The target was a bacterial UPF0033 domain-containing protein, or possibly one domain of it: MDLRGEECPYTFLKARLALEPLPPGARLRVVVDNDTSARDVPRSLAGAGHRVLAIEPGEAGVHVIVVERGGP

The starting design was a 94-residue helical minibinder: SLKRRAERRKFIRLATEFAKIYFEMEGKMRENLVRALRKILREILGDSKEWKKKADKFVKKVRKKAKLSREEAEREVERDIEDFADELADIALR

Predicted structure:
């Protein structure tokens, strides 16, 4: 899921929507290009009951958030 | 039809996640979230006044329910979510 060029709260609304139809344990990669989203997207996803597995640095301010869909 | 049920289900998810996040945040961030909802609806339905009027009505109902406790607000908004999703599914299938 590529969210480069987007800002919160659009980023974490889209990420939460993408996770909801997935079965528990399924993984989603969310790509953001700003520090605010790299902080706030993991917080929102964790608050929703999902598990943030990693936040991987990319080039030029890009962050890749790896998240596991939580139970129900 | 199966197509309408699938569209309705997608809009229920969108409206549900919007409301949950709306109740989690306050102030200016709620305005930003409303803009995010409109952006997503434009992506799905195109630029038109019809869904905008329905979205404005739904947002007003969510805002009114935000005065309750988070748990009560989430229960009380369920019907508003369903009504909104039905309206959006009808628009999507025209």
């Amino acid at each position: 899921m590529d969210l480069r060029g987007e800002e919160c709260p659009y980023t974490f609304l889209k990420a939460r929507l993408a996770l909801e139809p997935l079965p528990p344990g399924a993984r989603l990669r969310v790509v953001v290009d700003n520090d605010t989203s790299a902080r706030d997207v993991p917080r929102s996803l964790a608050g929703a009951g999902h598990r943030v597995l990693a936040i991987e640095p990319g080039e030029a301010g890009v962050h890749v958030i790896v998240v596991e869909r939580g139970g129900p | 039809s199966l197509k309408r049920r699938a569209e309705r289900r997608k809009f229920i998810r969108l409206a549900t996640e919007f409301a949950k996040i709306y109740f989690e945040m306050e102030g200016k961030m709620r305005e930003n979230l409303v803009r995010a909802l409109r952006k997503i609806l434009r992506e799905i339905l195109g630029d038109s006044k019809e869904w905008k009027k329905k979205a404005d009505k739904f947002v007003k109902k969510v805002r009114k329910k935000a005065k309750l406790s988070r748990e009560e607000a989430e229960r009380e908004v369920e019907r508003d979510i369903e009504d909104f999703a039905d309206e959006l599914a009808d628009i999507a299938l025209r």

The site was a mostly helical face of the target, with Pro9, Tyr10, Phe12, Leu13 and Leu17 offering greasy surface beside charged Lys14, Arg16 and Glu20. The binder covered it with its first two helices and their connecting loop. All structures and binding outcomes here were computed, and none was measured. Each variant was built on, and compared with, the best design so far, called the reference.

## Glu17His

The binder's Glu17, in helix 1, formed a salt bridge with target Arg16 and lay against Leu17 and the like-charged Glu20. When Glu17His was introduced, predicted binding declined sharply. Histidine made a hydrogen bond to target Glu20 but gave up the other contacts, suggesting that the salt bridge and packing outweighed any relief from repulsion.

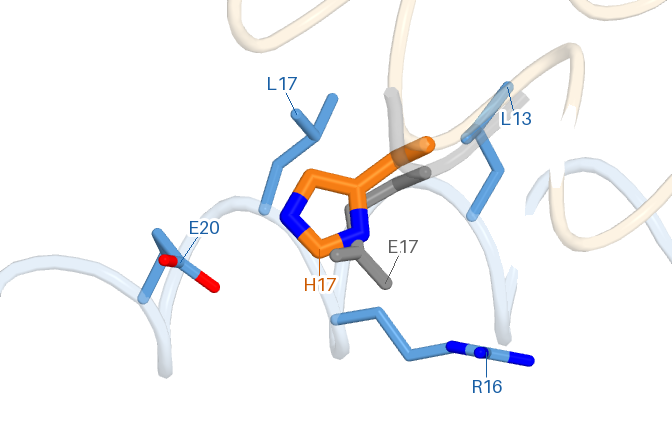
Glu17His beside target Arg16, Leu17 and Glu20, with the old side chain in gray, the new one in orange and target residues in blue. Each close-up shows one of several predicted models, with close polar atoms joined by dashes; the discussion ignores those that don't recur across predictions.

## Glu43Ile

In binder helix 2, Glu43 leaned on and hydrogen-bonded to target Tyr10, and paired with Lys14. Predicted affinity for the Glu43Ile variant fell steeply. No reliable binding arrangement emerged, plausibly because isoleucine could replace neither polar interaction.

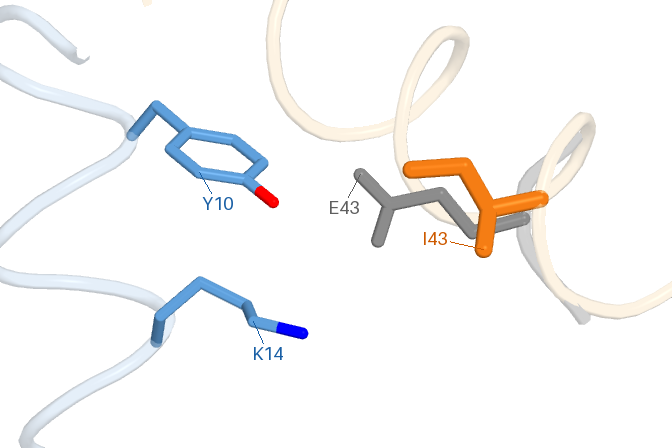
Glu43Ile near target Tyr10 and Lys14, with the variant laid onto the reference pose.

## Met25Leu

Met25, in the binder's connecting loop, rested on target Phe12. Carrying Met25Leu, the modelled complex appeared more stable, and this became the reference. Leucine sat against target Pro9 instead, while binder Met29 gained contact with Cys8 and binder Leu33 with Leu13. The shorter, branched side chain may have let this end of the binder settle more snugly.

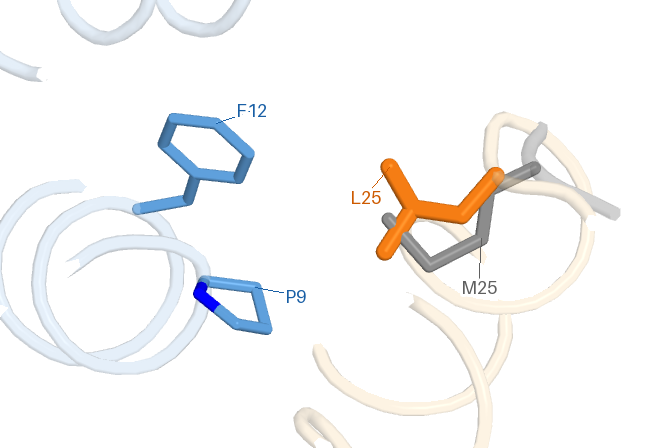
Met25Leu with target Pro9 and Phe12.

## Ile21Met, Leu33Met and Ala36Asp

Binder Ile21 touched target Phe12, Leu13 and Arg16, Leu33 touched Pro9 and Leu13, and Ala36 faced Tyr10. With Ile21Met, Leu33Met and Ala36Asp introduced together, predicted binding weakened greatly. The binder's placement became uncertain. Burying an aspartate could have been costly, as could the more flexible methionines, but their effects were inseparable.

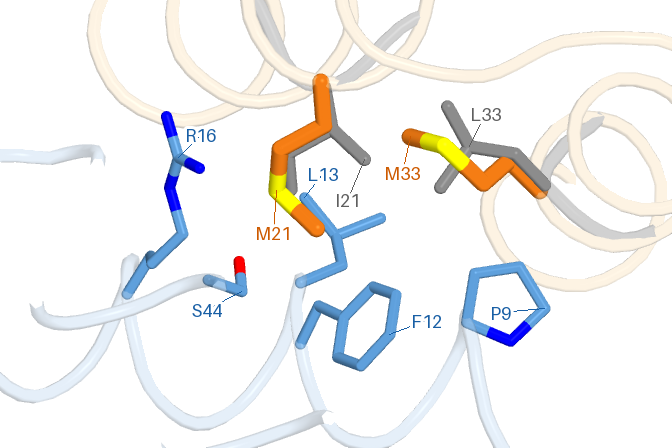
Ile21Met and Leu33Met near target Pro9, Phe12, Leu13 and Arg16, with the variant laid onto the reference pose.

## Leu33Ile

Leu33Ile changed only the branching of the helix 2 residue covering target Pro9 and Leu13. Predicted affinity dropped a long way. Isoleucine kept both partners, but binder Leu25 and Met29 came away from Pro9, and Met29 from Cys8. A branch nearer the backbone may have disturbed the fit of these neighbors.

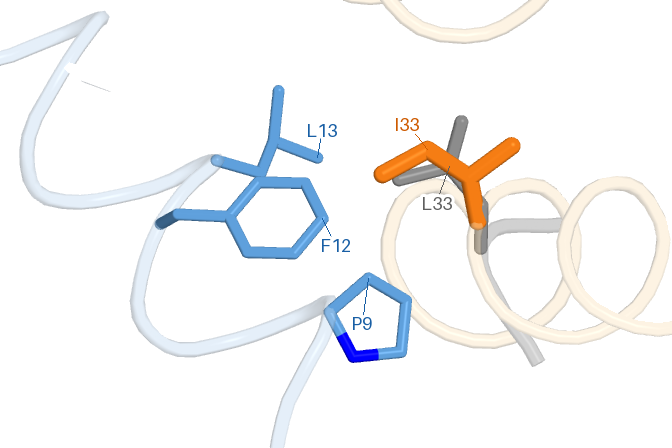
Leu33Ile with target Pro9, Phe12 and Leu13.

## Asn32Ile

Next door, binder Asn32 lay against target Pro9. Carrying Asn32Ile, the modelled complex appeared less stable. Isoleucine reached Tyr10 as well, and the pose shifted, bringing binder Lys10 to target Pro21 and binder Arg13 to Glu20 and the like-charged Arg69. Meanwhile, binder Ile21 left target Phe12 and Leu13, and binder Glu24 lost its salt bridge to Arg16. The move seemingly cost more than it gained.

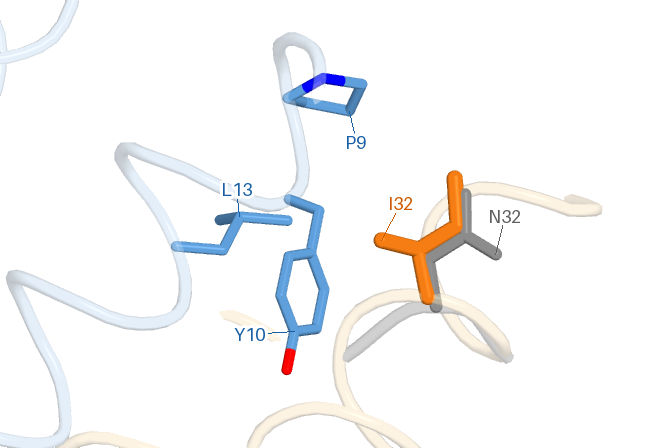
Asn32Ile with target Pro9, Tyr10 and Leu13, the old binder laid onto the new pose.

## Glu24Asp, Leu25Gly and Lys39Arg

Binder Glu24 paired with target Arg16, Leu25 touched Pro9, and Lys39 bridged to Glu6 while lying along Tyr10. When Glu24Asp, Leu25Gly and Lys39Arg went in, predicted binding declined. Arginine preserved lysine's contacts, but Asp24 and Gly25 had no lasting hold on the target, and binder Met29 traded Cys8 for Phe12. The shortened residues were the likelier cause, though neither was tested alone.

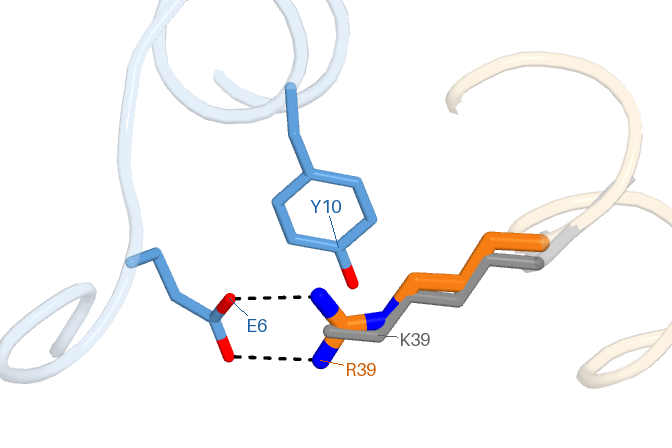
Lys39Arg with target Glu6 and Tyr10.

## Lys20Arg

Lys20, in binder helix 1, only grazed target Arg16. Predicted affinity for the Lys20Arg variant stayed about the same, and the reference kept its lysine. Arginine made equally little contact, as might be expected when one long positive side chain replaces another at the rim.

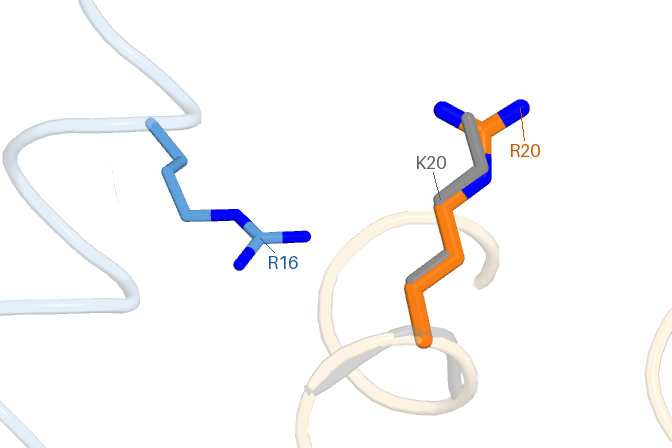
Lys20Arg beside target Arg16.

## Leu33His

Leu33His put a polar ring where the binder's leucine had covered target Pro9 and Leu13. The modelled complex appeared less stable than the reference. Histidine retained Pro9 but missed Leu13, and binder Leu25 slipped off Pro9. Since greasy isoleucine had fared even worse, leucine's shape probably mattered as well as its hydrophobicity.

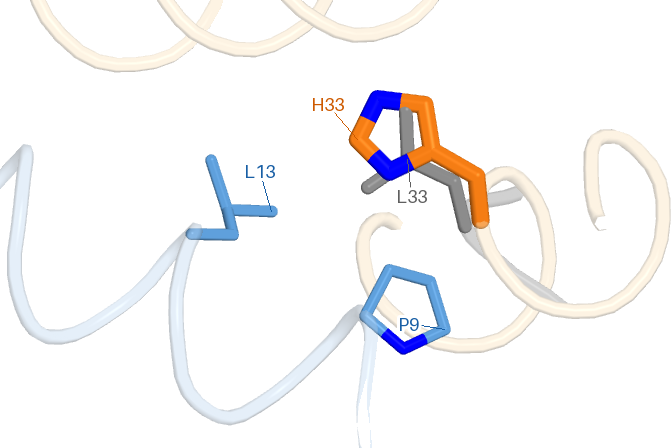
Leu33His with target Pro9 and Leu13.

## Glu17Asp, Phe18Gln and Leu33Lys

Binder Glu17 held target Arg16 and touched Leu17 and Glu20, Phe18 brushed Leu13, and Leu33 covered Pro9 and Leu13. When Glu17Asp, Phe18Gln and Leu33Lys were combined, predicted binding fell sharply. The prediction settled on no clear pose. A shorter acid, a lost aromatic ring and a charge on a greasy patch could each have contributed.

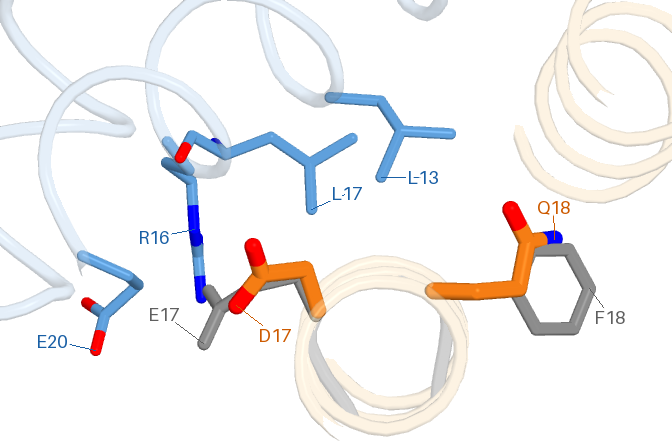
Glu17Asp and Phe18Gln near target Leu13, Arg16, Leu17 and Glu20, with the variant laid onto the reference pose.

## Lys39Met

The binder's Lys39 used its charged tip on target Glu6 and also rested on Tyr10. Predicted affinity for the Lys39Met variant went down. Methionine maintained the Tyr10 packing but could not form the salt bridge, which pointed to a useful role for the charge.

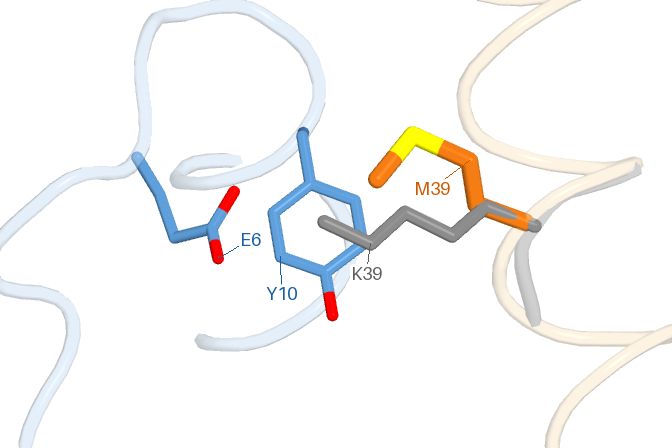
Lys39Met with target Glu6 and Tyr10.

## Ile21Leu

Ile21, in binder helix 1, nestled among target Phe12, Leu13 and Arg16. Carrying Ile21Leu, the modelled complex appeared more stable, making it the new reference. Leucine touched the same residues, so the contacts did not explain the gain. Its greater preference for helices was one possibility.

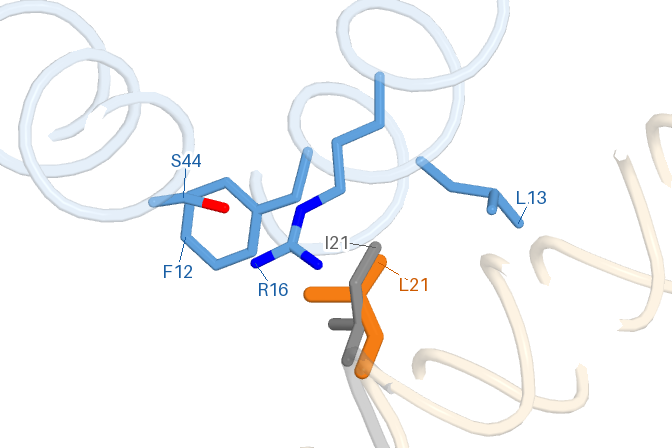
Ile21Leu with target Phe12, Leu13 and Arg16.

## Glu17Tyr

Binder Glu17 still bridged to target Arg16 and lay against Leu17 and Glu20. When Glu17Tyr was introduced, predicted binding deteriorated badly. The binder could not be placed with confidence. Like histidine, tyrosine replaced a flexible acid with a ring, reinforcing the inference that this spot needed a negative partner for Arg16.

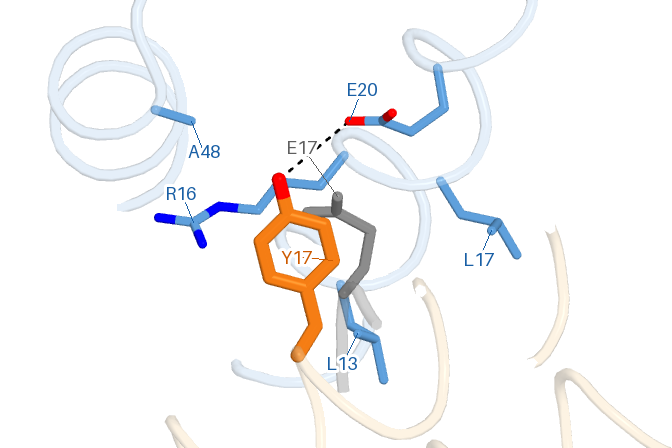
Glu17Tyr near target Leu13, Arg16, Leu17 and Glu20.

## Leu21Phe, Leu25Ile and Ile40Val

Binder Leu21 contacted target Phe12, Leu13 and Arg16, Leu25 met Pro9, and Ile40 spanned Tyr10, Leu13 and Lys14. Predicted affinity for the variant combining Leu21Phe, Leu25Ile and Ile40Val plunged. No trustworthy pose was found. All three positions stayed hydrophobic, so altered size or shape was the likely problem, although no single mutation could be blamed.

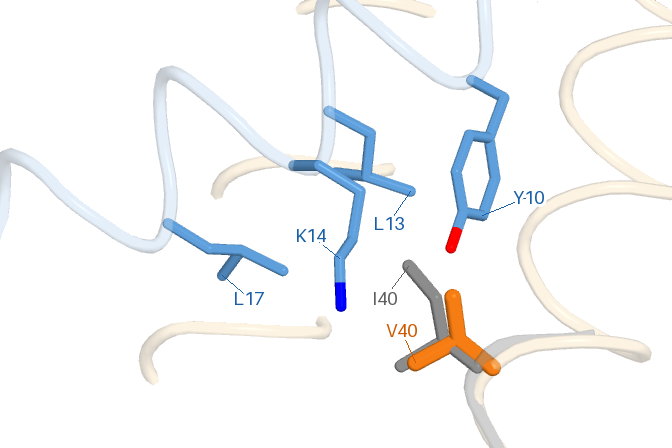
Ile40Val near target Tyr10, Leu13, Lys14 and Leu17, with the variant laid onto the reference pose.

## Lys39Ser

Lys39Ser shortened the binder side chain that reached target Glu6 and Tyr10. The modelled complex appeared much less stable. Serine lost the salt bridge and scarcely met Tyr10. Set beside the milder setback with methionine, this suggested that lysine's length and charge both contributed.

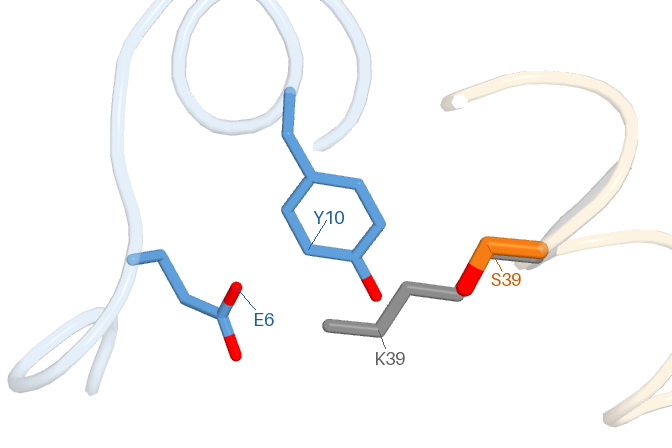
Lys39Ser with target Glu6 and Tyr10.

## Met29Glu, Asn32Leu and Glu78Ala

Binder Met29 touched target Cys8 and Pro9, Asn32 touched Pro9, and Glu78, in helix 4, had no consistent partner on the target. When Met29Glu, Asn32Leu and Glu78Ala were introduced, predicted binding improved, and all three were carried forward.

Glu29 kept Pro9, Leu32 covered Pro9 and Tyr10, and Ala78 stayed clear of the target. The pose shifted: binder Arg13 left target Pro21 for a salt bridge and backbone hydrogen bond with Glu20, and binder Lys10 moved onto Pro21. Binder Leu14 lost target Leu13, and binder Leu21 lost Phe12. The new polar contacts may have paid for these losses, but no one mutation could be credited.

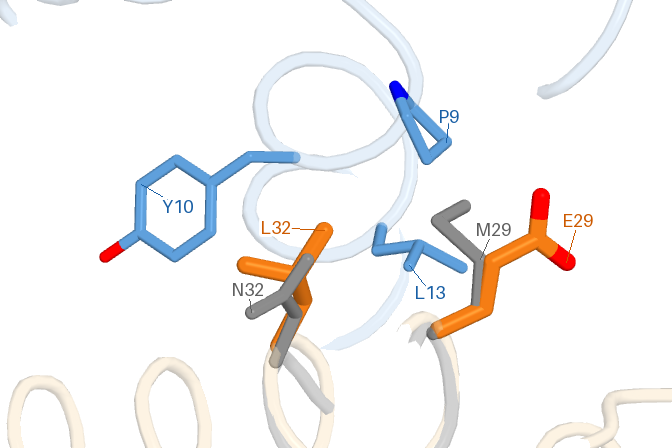
Met29Glu and Asn32Leu with target Pro9, Tyr10 and Leu13, the old binder laid onto the new pose.

## Leu32Ala

Leu32Ala trimmed the binder's new leucine, which lay across target Pro9 and Tyr10. Predicted affinity went down steeply. Alanine reached only Pro9, and distant binder Arg13 lost its bonds to target Glu20 and its contact with Arg69. Leu32 therefore seemed to support the whole shifted pose. Size alone was probably insufficient, since isoleucine here had been unfavorable in an earlier background.

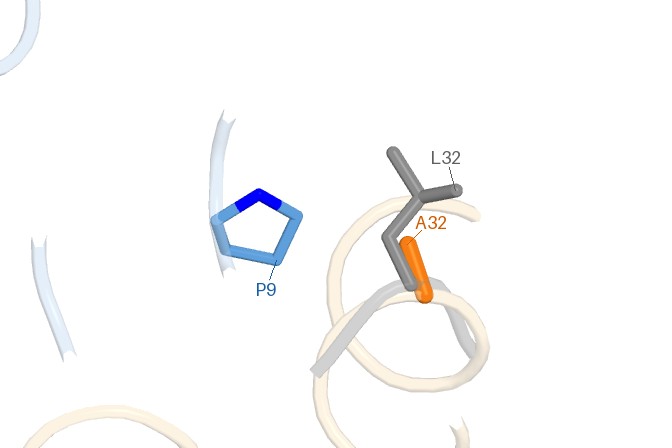
Leu32Ala with target Pro9, the old binder laid onto the new pose.

## Arg13Glu

Binder Arg13 paired with target Glu20, hydrogen-bonded to the backbones of Glu20 and Pro72, and lay against the like-charged Arg69. Carrying Arg13Glu, the modelled complex appeared far less stable. Glutamate gained a salt bridge to Arg69 but lost arginine's bonds, and binder Leu14, Glu17 and Phe18 lost packing against target Pro21, Arg16 and Leu17, respectively. Arginine's ability to donate hydrogen bonds and complement Glu20 apparently outweighed its awkward neighbor.

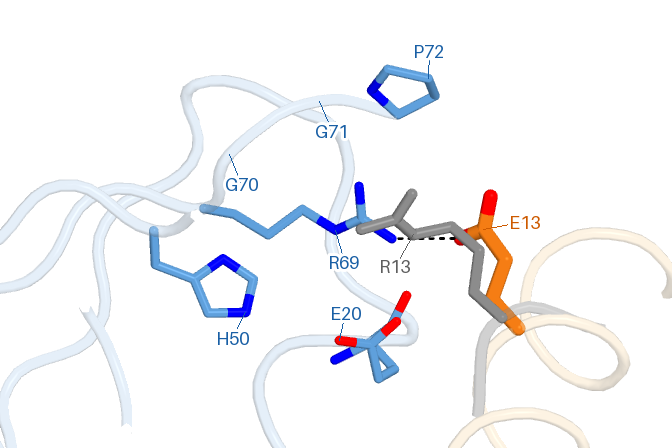
Arg13Glu with target Glu20, Arg69 and Pro72.

## Ala36Val

In the shifted pose, binder Ala36 sat against target Tyr10 and Lys14. When Ala36Val was introduced, predicted binding declined markedly. Valine only skimmed target Leu13 and Leu17, while binder Arg35 left Tyr10, binder Leu14 left Pro21, and binder Glu17 lost packing on Arg16. The extra bulk probably wedged closely fitted surfaces apart.

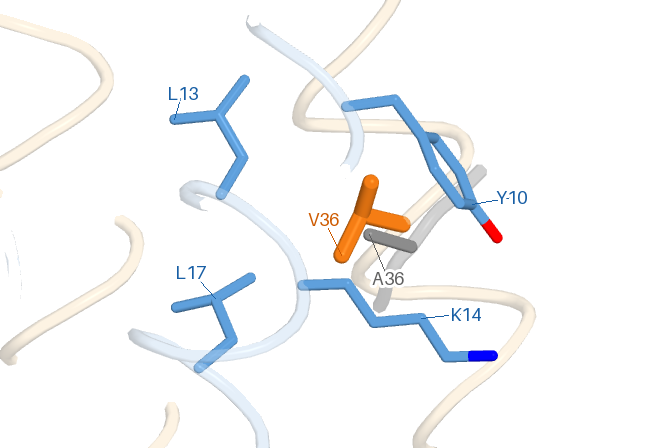
Ala36Val with target Tyr10, Leu13, Lys14 and Leu17.

## What this target wants

The best design carried Ile21Leu, Met25Leu, Met29Glu, Asn32Leu and Glu78Ala: SLKRRAERRKFIRLATEFAKLYFELEGKERELLVRALRKILREILGDSKEWKKKADKFVKKVRKKAKLSREEAEREVARDIEDFADELADIALR

Its interface was modelled with confidence, and its predicted binding was far better than the starting design's.

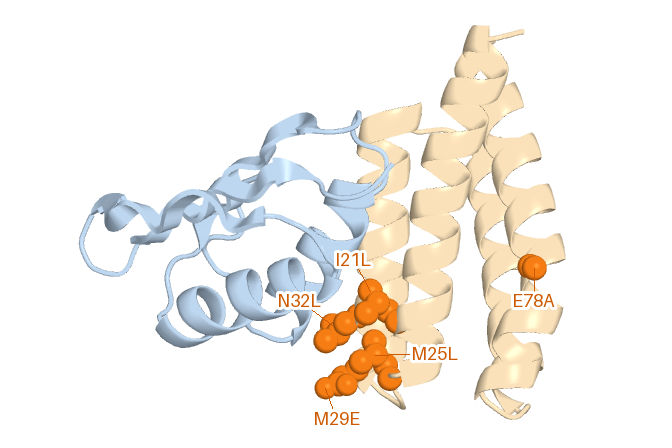
The whole final complex, with the target in pale blue, the binder in pale orange and side chains that differ from the start as orange spheres.

The predictions favored a closely fitted hydrophobic center, with leucine at binder positions 21, 25, 32 and 33 covering target Pro9, Tyr10, Leu13 and Leu17. Binder position 36 suited a small alanine against Tyr10 and Lys14. Binder Leu14, Phe18, Ile40 and Ile44 extended the packing over target Leu17, Ala18 and Pro21, though none was changed alone.

Around that center, the predictions favored long, charged binder side chains: Arg13 for target Glu20 and nearby backbone, Glu17 for Arg16, and Glu43 for Lys14. Lys39 was valuable in the earlier pose, although its contacts were absent from the final one. Peripheral position 20 accepted lysine or arginine.

The changes to avoid, on these predictions, were removing or reversing those paired charges, shrinking Leu32, putting histidine at 33, and placing side chains that branch near the backbone at 33 or 36. Such branching also did worse than leucine at 21 and worse than asparagine at 32, so on this face the shape of a greasy residue seemed to count as much as its greasiness.